Client: The target, an archaeal adenylate kinase, ends in a glutamate, and my nanobody is modelled against that end of the chain.

Target: MIIVMGLPGAGKSTVLEGLSADIKQLNYGTMMFEIAKEKFGIGDRDNMRKLPVENQKEVQEAVAEKLSREDEKVVLDTHCSVKTSKGYLPGLPFGLLERLSVEGVVLITANPEEIFARRVGDPSRERDEETAESIREHDLMNKAFLASYAAHRGCPAKIIYNSQGKAEEASAELQAILE

Starting nanobody: EVQLVESGGGVVQPGGSLRLSCAASGFTISEYSIYWYRQAAGIERELIASINSRGIALYVDSVKGRFTISRDNSENTMYLQMNSLRAEDTGLYYCARVEPRTKDSSRNPFVRDYYWGQGTLVTVSS

The two are predicted to dock like this:
Amino acid sequence: MIIVMGLPGAGKSTVLEGLSADIKQLNYGTMMFEIAKEKFGIGDRDNMRKLPVENQKEVQEAVAEKLSREDEKVVLDTHCSVKTSKGYLPGLPFGLLERLSVEGVVLITANPEEIFARRVGDPSRERDEETAESIREHDLMNKAFLASYAAHRGCPAKIIYNSQGKAEEASAELQAILE
Amino acid sequence: EVQLVESGGGVVQPGGSLRLSCAASGFTISEYSIYWYRQAAGIERELIASINSRGIALYVDSVKGRFTISRDNSENTMYLQMNSLRAEDTGLYYCARVEPRTKDSSRNPFVRDYYWGQGTLVTVSS
């Protein structure tokens, strides 16, 4: 599988929409939520962190087992890192990463000023960052985490730039990787 | 054996039009993504357009609005219609299909092997 990551406003969803339908797309956060809902009856993603540690580990194990059965032509869509009040947390646990058939890790990004402009024009987007400088910091941290995932797994890493008006080129590049 | 054969290249004046063909054998062309590459003298091959198995075509900015991909499934052939040709469009034009992945985990997925045709030469002379 190829793991695809990116900041809100980098256009990851638009790039993924350009892929052919024979490429299976899975979202890690959605899988975590759907299993937690099925096993423990939680109603929203915020309640997942309120589960007992044993229950959180059970959900993580079930997702890892499902993902370990996946083969080629799979995209795992996830966060590269999560900005919190206590710093940046990895979006991809190493224990999970070790269990997956990871062929490569991809960060979809753009110029931080372009990402900022896209966020200001889209009030439905995530509100973690309010300045181009804070977006630049998060993008730098994502590149550092990307390198750590690649080094830990022993797979190559790639950065795909989704510059303004270039989503079709980014999609074609990712499509060729996955064929 | 998978083969791709380009044809339809030639000499054309600036502003002219040309239609390239990519004839496929050993596979059904509509079941795969097919890529058009261009190579100018002394430069690496560059992606210019693609069409996936769903018929979604993608074009790089330098050709967008001027070039159009189409397919004739009954002839197992893809076409590249090139309009408003410029001197910068001069080069060797290839169609390509990505080779199947092997199960060799040592292969880099970001470097893909292709089935290539021999190319067809397009010359836009002023």

How do they meet, numbering each chain sequentially?

Consultant: That glutamate, Glu179, accepts hydrogen bonds from binder Ser33 and Tyr35 in CDR1. CDR2 lies by the target's last helix and the loop around Ser20, while CDR3 covers the helix's end and the neighbouring strands. All structures and outcomes here are computed predictions, and none has been confirmed by experiment.

Client: Is the K103S variant a weaker or stronger partner for the target?

Consultant: Weaker, by prediction. Binder Lys103 in CDR3 has no steady target contact, yet with serine the nanobody cannot be placed confidently. The contacts do not explain this loss.

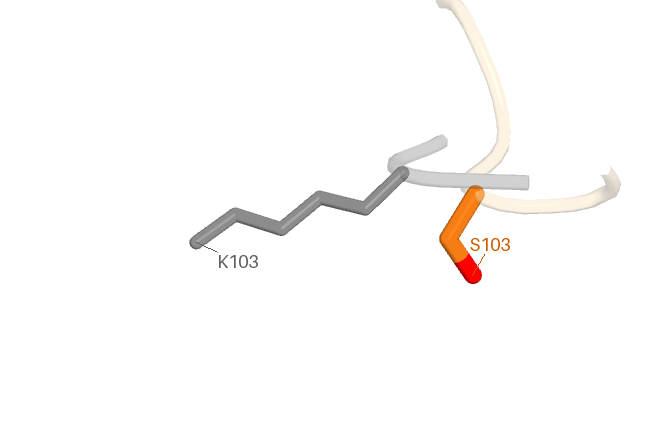
Close-up of K103S, with no target residue near enough to draw; in close-ups, old side chains are gray, new ones orange and target residues blue. These views use one predicted model apiece and draw its polar contacts as dashes; the discussion ignores those that don't recur across predictions.

Client: Is L58N/N108Y worth synthesizing if my goal is tighter binding?

Consultant: No, it is predicted to bind worse. Binder Leu58 in CDR2 rests against target Glu168, and Asn108 in CDR3 against target Pro156. The variant has no reliable pose. Lost nonpolar contact or added bulk could be responsible, but this trial cannot separate them.

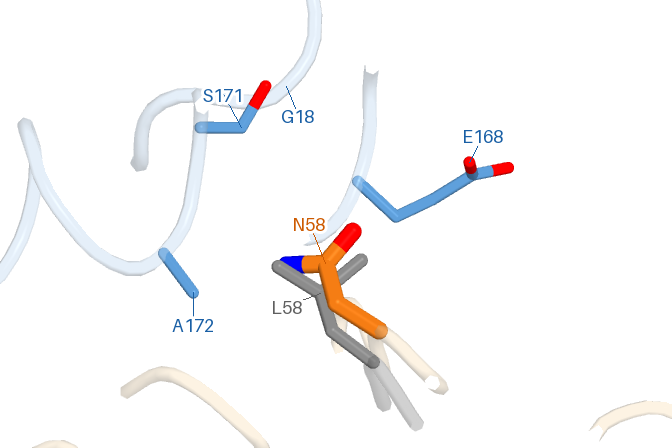
L58N beside target Gly18, Glu168, Ser171 and Ala172.

Client: Is N52Q/R101G likely to be harmful to binding?

Consultant: Yes, harm is predicted. Binder Asn52 in CDR2 touches target Ser20. Arg101 in CDR3 lies against target Glu72, forms a salt bridge with Glu103 and hydrogen-bonds to the Ile177 backbone. The variant's placement is uncertain. Glycine cannot replace that side chain, though the glutamine may also contribute.

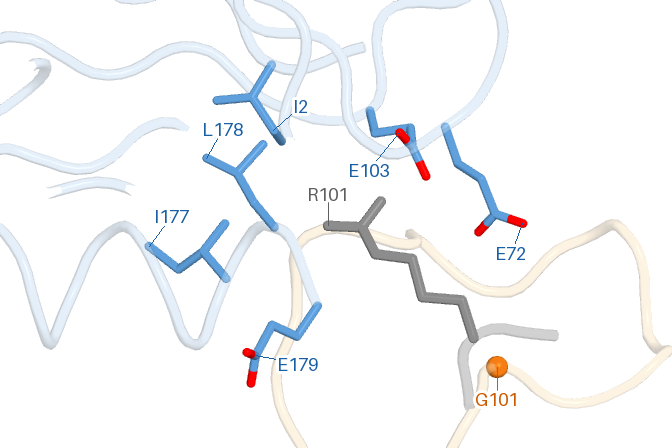
R101G laid onto the parent's pose, near target Glu72, Glu103 and Ile177.

Client: Does Y114I make a weaker or stronger partner?

Consultant: Weaker, the prediction suggests. Binder Tyr114 in CDR3 only grazes target Ala176, yet isoleucine leaves no convincing binding arrangement. So little contact explains little; perhaps the ring supports the loop.

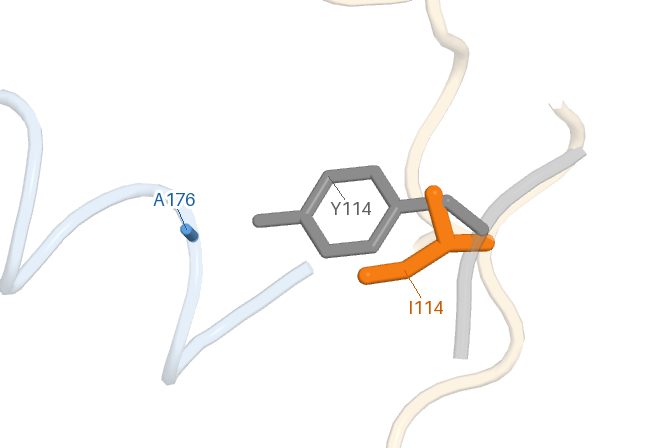
Y114I laid onto the parent's pose, near target Ala176.

Client: Would R101K/P109L be worth making for tighter binding?

Consultant: No, it is expected to bind worse. Binder Pro109 in CDR3 nestles against target Ile2, Glu103 and Pro156, while binder Arg101 pairs with that same glutamate. With both replaced, no dependable pose emerges. Lysine keeps the charge but has less reach, and leucine frees the backbone; either could matter.

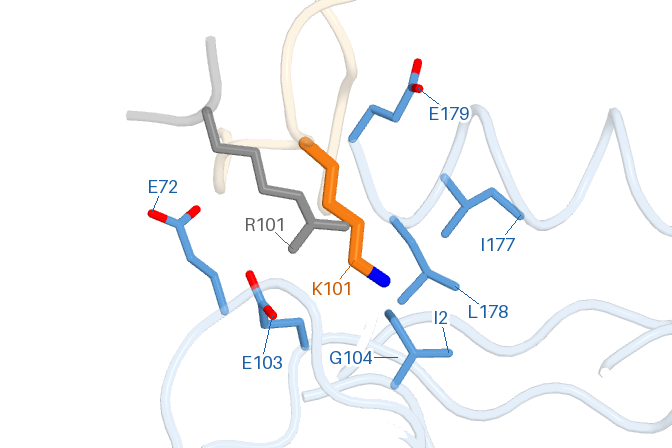
R101K laid onto the parent's pose, near target Glu72, Glu103 and Ile177.

Client: Is R101Y alone likely to hurt?

Consultant: Yes, it is predicted to hurt, and the starting design remains the parent sequence. The nanobody has no clear placement with tyrosine. This trial isolates binder Arg101, suggesting that a neutral ring cannot replace a cation linking target Glu103 to the Ile177 backbone.

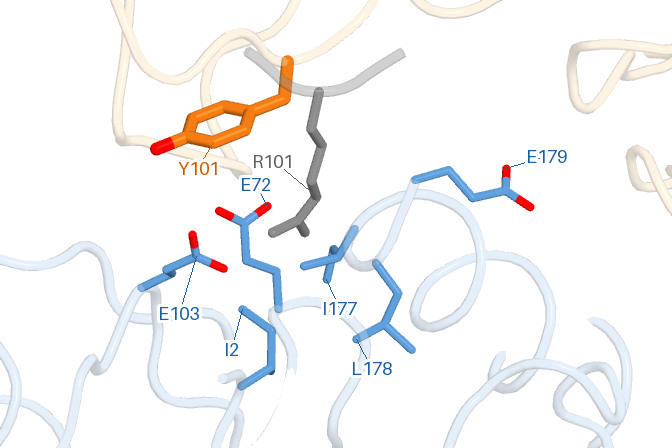
R101Y beside target Glu72, Glu103 and Ile177.

Client: Is the L58M variant a weaker or stronger partner?

Consultant: Stronger, by prediction, so it becomes the parent sequence. Binder Met58 keeps leucine's contact with target Glu168 and also reaches Ala172. Its longer, flexible, nonpolar chain probably fits the helix surface better. Nearby, binder Arg54 gains a hydrogen bond to the target's Leu19 backbone and a contact with Ser20.

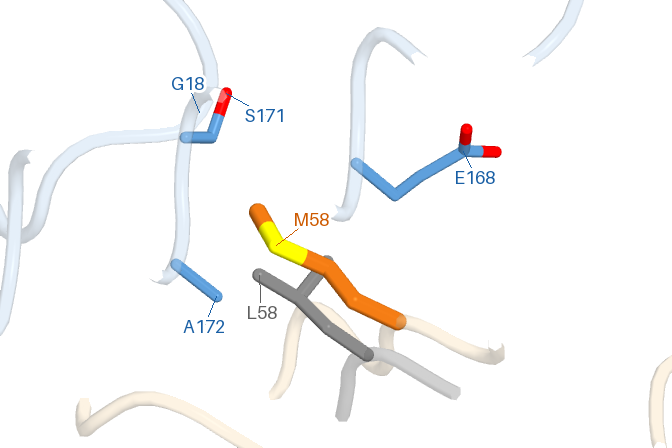
L58M beside target Gly18, Glu168, Ser171 and Ala172.

Client: On that parent sequence, is P109A worth synthesizing?

Consultant: No, it is predicted to bind far worse. Binder Pro109 here sits against target Glu103 and Pro156, and alanine leaves the docking unresolved. Proline's ring may both supply contact and hold CDR3 in shape.

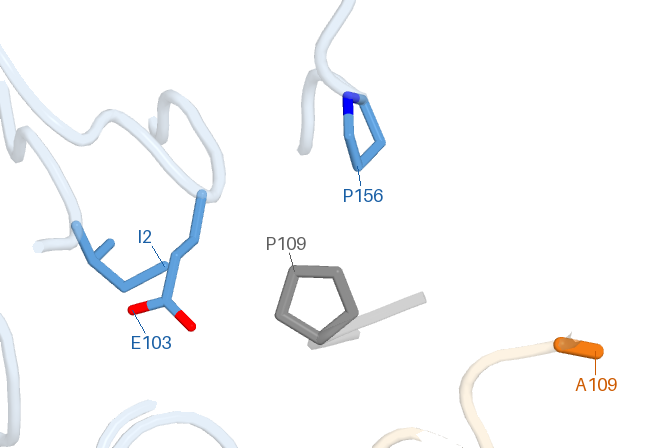
P109A laid onto the parent's pose, near target Ile2, Glu103 and Pro156.

Client: Is F110Q likely to harm binding?

Consultant: Yes, a large loss is predicted. Binder Phe110 in CDR3 lies among target Gly104, Val106, Pro156, Ala157, Lys158 and Ile177. With glutamine, no trustworthy pose remains. This largely nonpolar patch probably suits an aromatic ring much better than an amide, which is costly to bury.

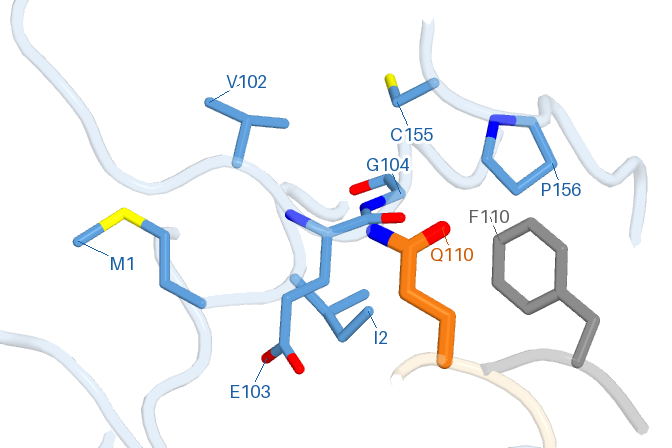
F110Q laid onto the parent's pose, near target Ile2, Gly104 and Pro156.

Client: Does M58N give a weaker or stronger partner?

Consultant: Far weaker, as modelled. Binder Met58 covers target Glu168 and Ala172, whereas the asparagine variant finds no settled position. A short polar side chain seems ill suited to a surface that accepts leucine and prefers methionine.

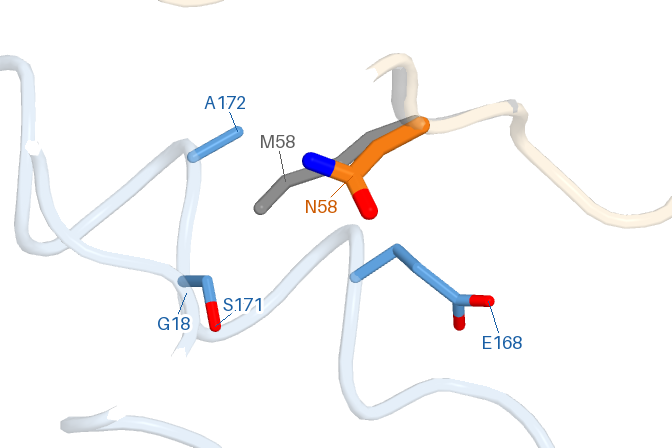
M58N laid onto the parent's pose, near target Glu168 and Ala172.

Client: Should I make P109I if I want tighter binding?

Consultant: No, expect much worse binding. The binder proline's contacts with target Glu103 and Pro156 give way to an uncertain pose. Since both small alanine and bulky isoleucine fare badly, proline's shape and backbone constraint probably matter more than nonpolar character alone.

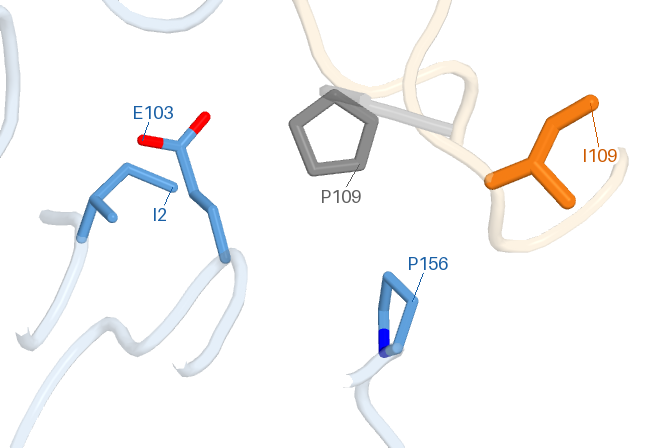
P109I laid onto the parent's pose, near target Ile2, Glu103 and Pro156.

Client: Is I56R/M58N likely to be harmful?

Consultant: Yes, the predicted harm is large. Binder Ile56 in CDR2 just brushes target Glu17, while binder Met58 meets Glu168 and Ala172 on the target helix. The variant cannot be docked with confidence. M58N is very damaging by itself, so the arginine's effect is unknown.

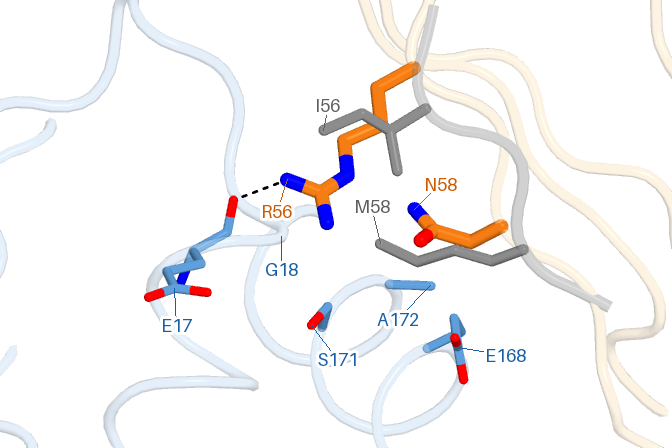
I56R/M58N beside target Glu17, Gly18, Glu168 and Ala172.

Client: Is the A57I variant a weaker or stronger partner?

Consultant: Stronger, the prediction suggests, and the mutation joins L58M in the parent sequence. Binder residue 57 in CDR2 only skims target Glu168, whether alanine or isoleucine, so contacts do not explain the gain. The branched side chain might steady the local backbone.

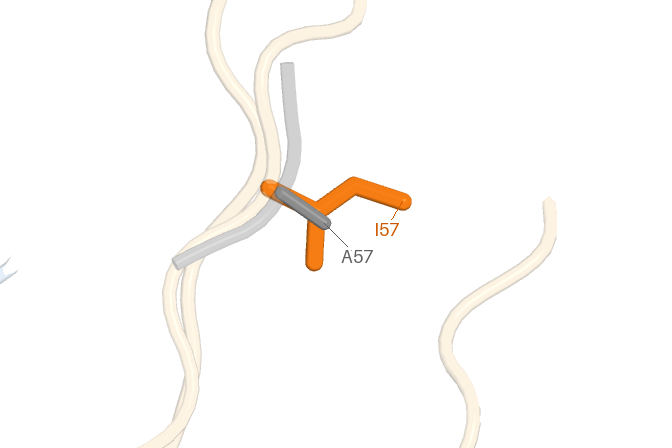
A57I, with no target residue near enough to draw.

Client: Is I56N/D104S worth synthesizing for tighter binding?

Consultant: Yes, it is predicted to bind better, and both mutations are carried forward. Binder Ile56 now lies against target Gly18; asparagine keeps that contact and adds a hydrogen bond to its backbone. Binder Asn52 gains contact and a hydrogen bond with target Gln175, while binder Arg54 stops touching target Ser20 and Ala21. CDR3 residue 104 has no steady contact before or after. The new hydrogen bonds are a plausible cause, but removing a negative charge near an acidic site could also help, so neither mutation gets sole credit.

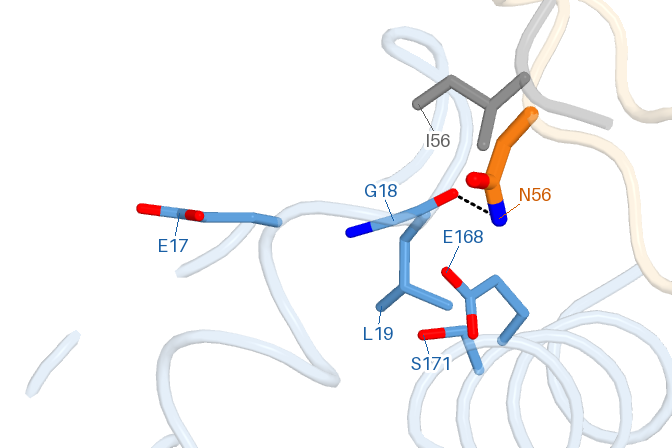
I56N beside target Glu17, Gly18 and Leu19.

Client: Is Y35V likely to harm binding?

Consultant: Yes, a severe loss is expected. In this parent sequence, binder Tyr35 leans on target Ala176, and valine leaves the pose in doubt. It is probably too short to reach the helix.

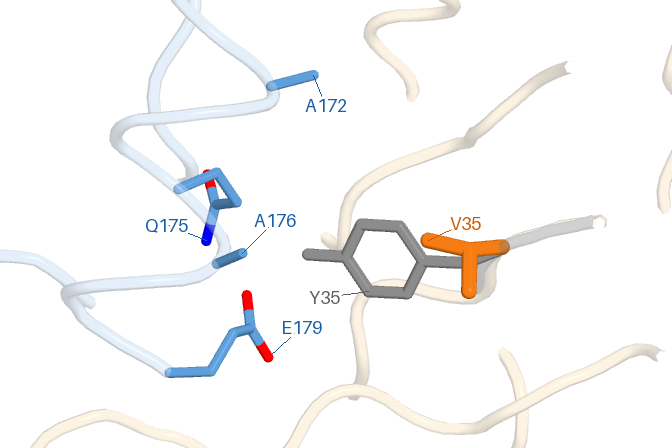
Y35V laid onto the parent's pose, near target Ala172, Gln175, Ala176 and Glu179.

Client: Which design comes out best overall?

Consultant: The I56N/A57I/L58M/D104S variant. It is predicted to be far better than the start, though its modelled interface is only moderately confident.

Final nanobody: EVQLVESGGGVVQPGGSLRLSCAASGFTISEYSIYWYRQAAGIERELIASINSRGNIMYVDSVKGRFTISRDNSENTMYLQMNSLRAEDTGLYYCARVEPRTKSSSRNPFVRDYYWGQGTLVTVSS

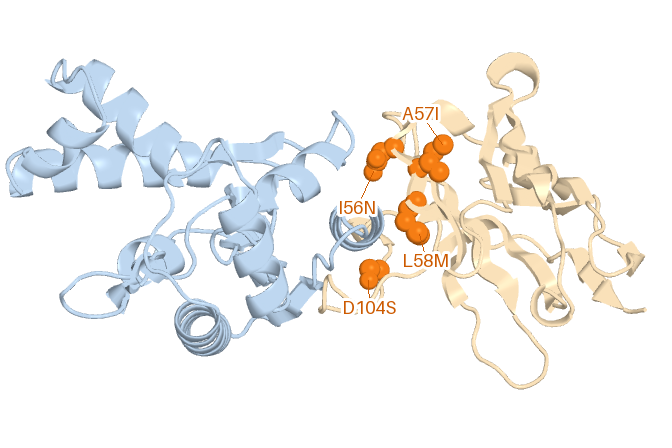
The final complex, with the target pale blue, the binder pale orange and the side chains that differ from the start as orange spheres.

Client: What does this target want from a binder?

Consultant: In CDR3, the predictions favor aromatic Phe110 on the patch around target Val106, Pro156 and Ile177, rigid Pro109 beside it, and Arg101 paired with target Glu103. Binder Arg112 also hydrogen-bonds to the target's C-terminal backbone, though no trial tests it.

Along the target's last helix, they favor tyrosine at binder position 35 and a long, flexible nonpolar side chain at 58. They also favor isoleucine at 57, and Asn56 together with Ser104, the asparagine bonding to the target's Gly18 backbone.

They argue against replacing binder Pro109, putting an amide at 58 or 110, or trading Arg101 for tyrosine or Tyr35 for valine. Sparse contact does not make a position safe to change: mutations at binder Lys103 and Tyr114 both weaken predicted binding.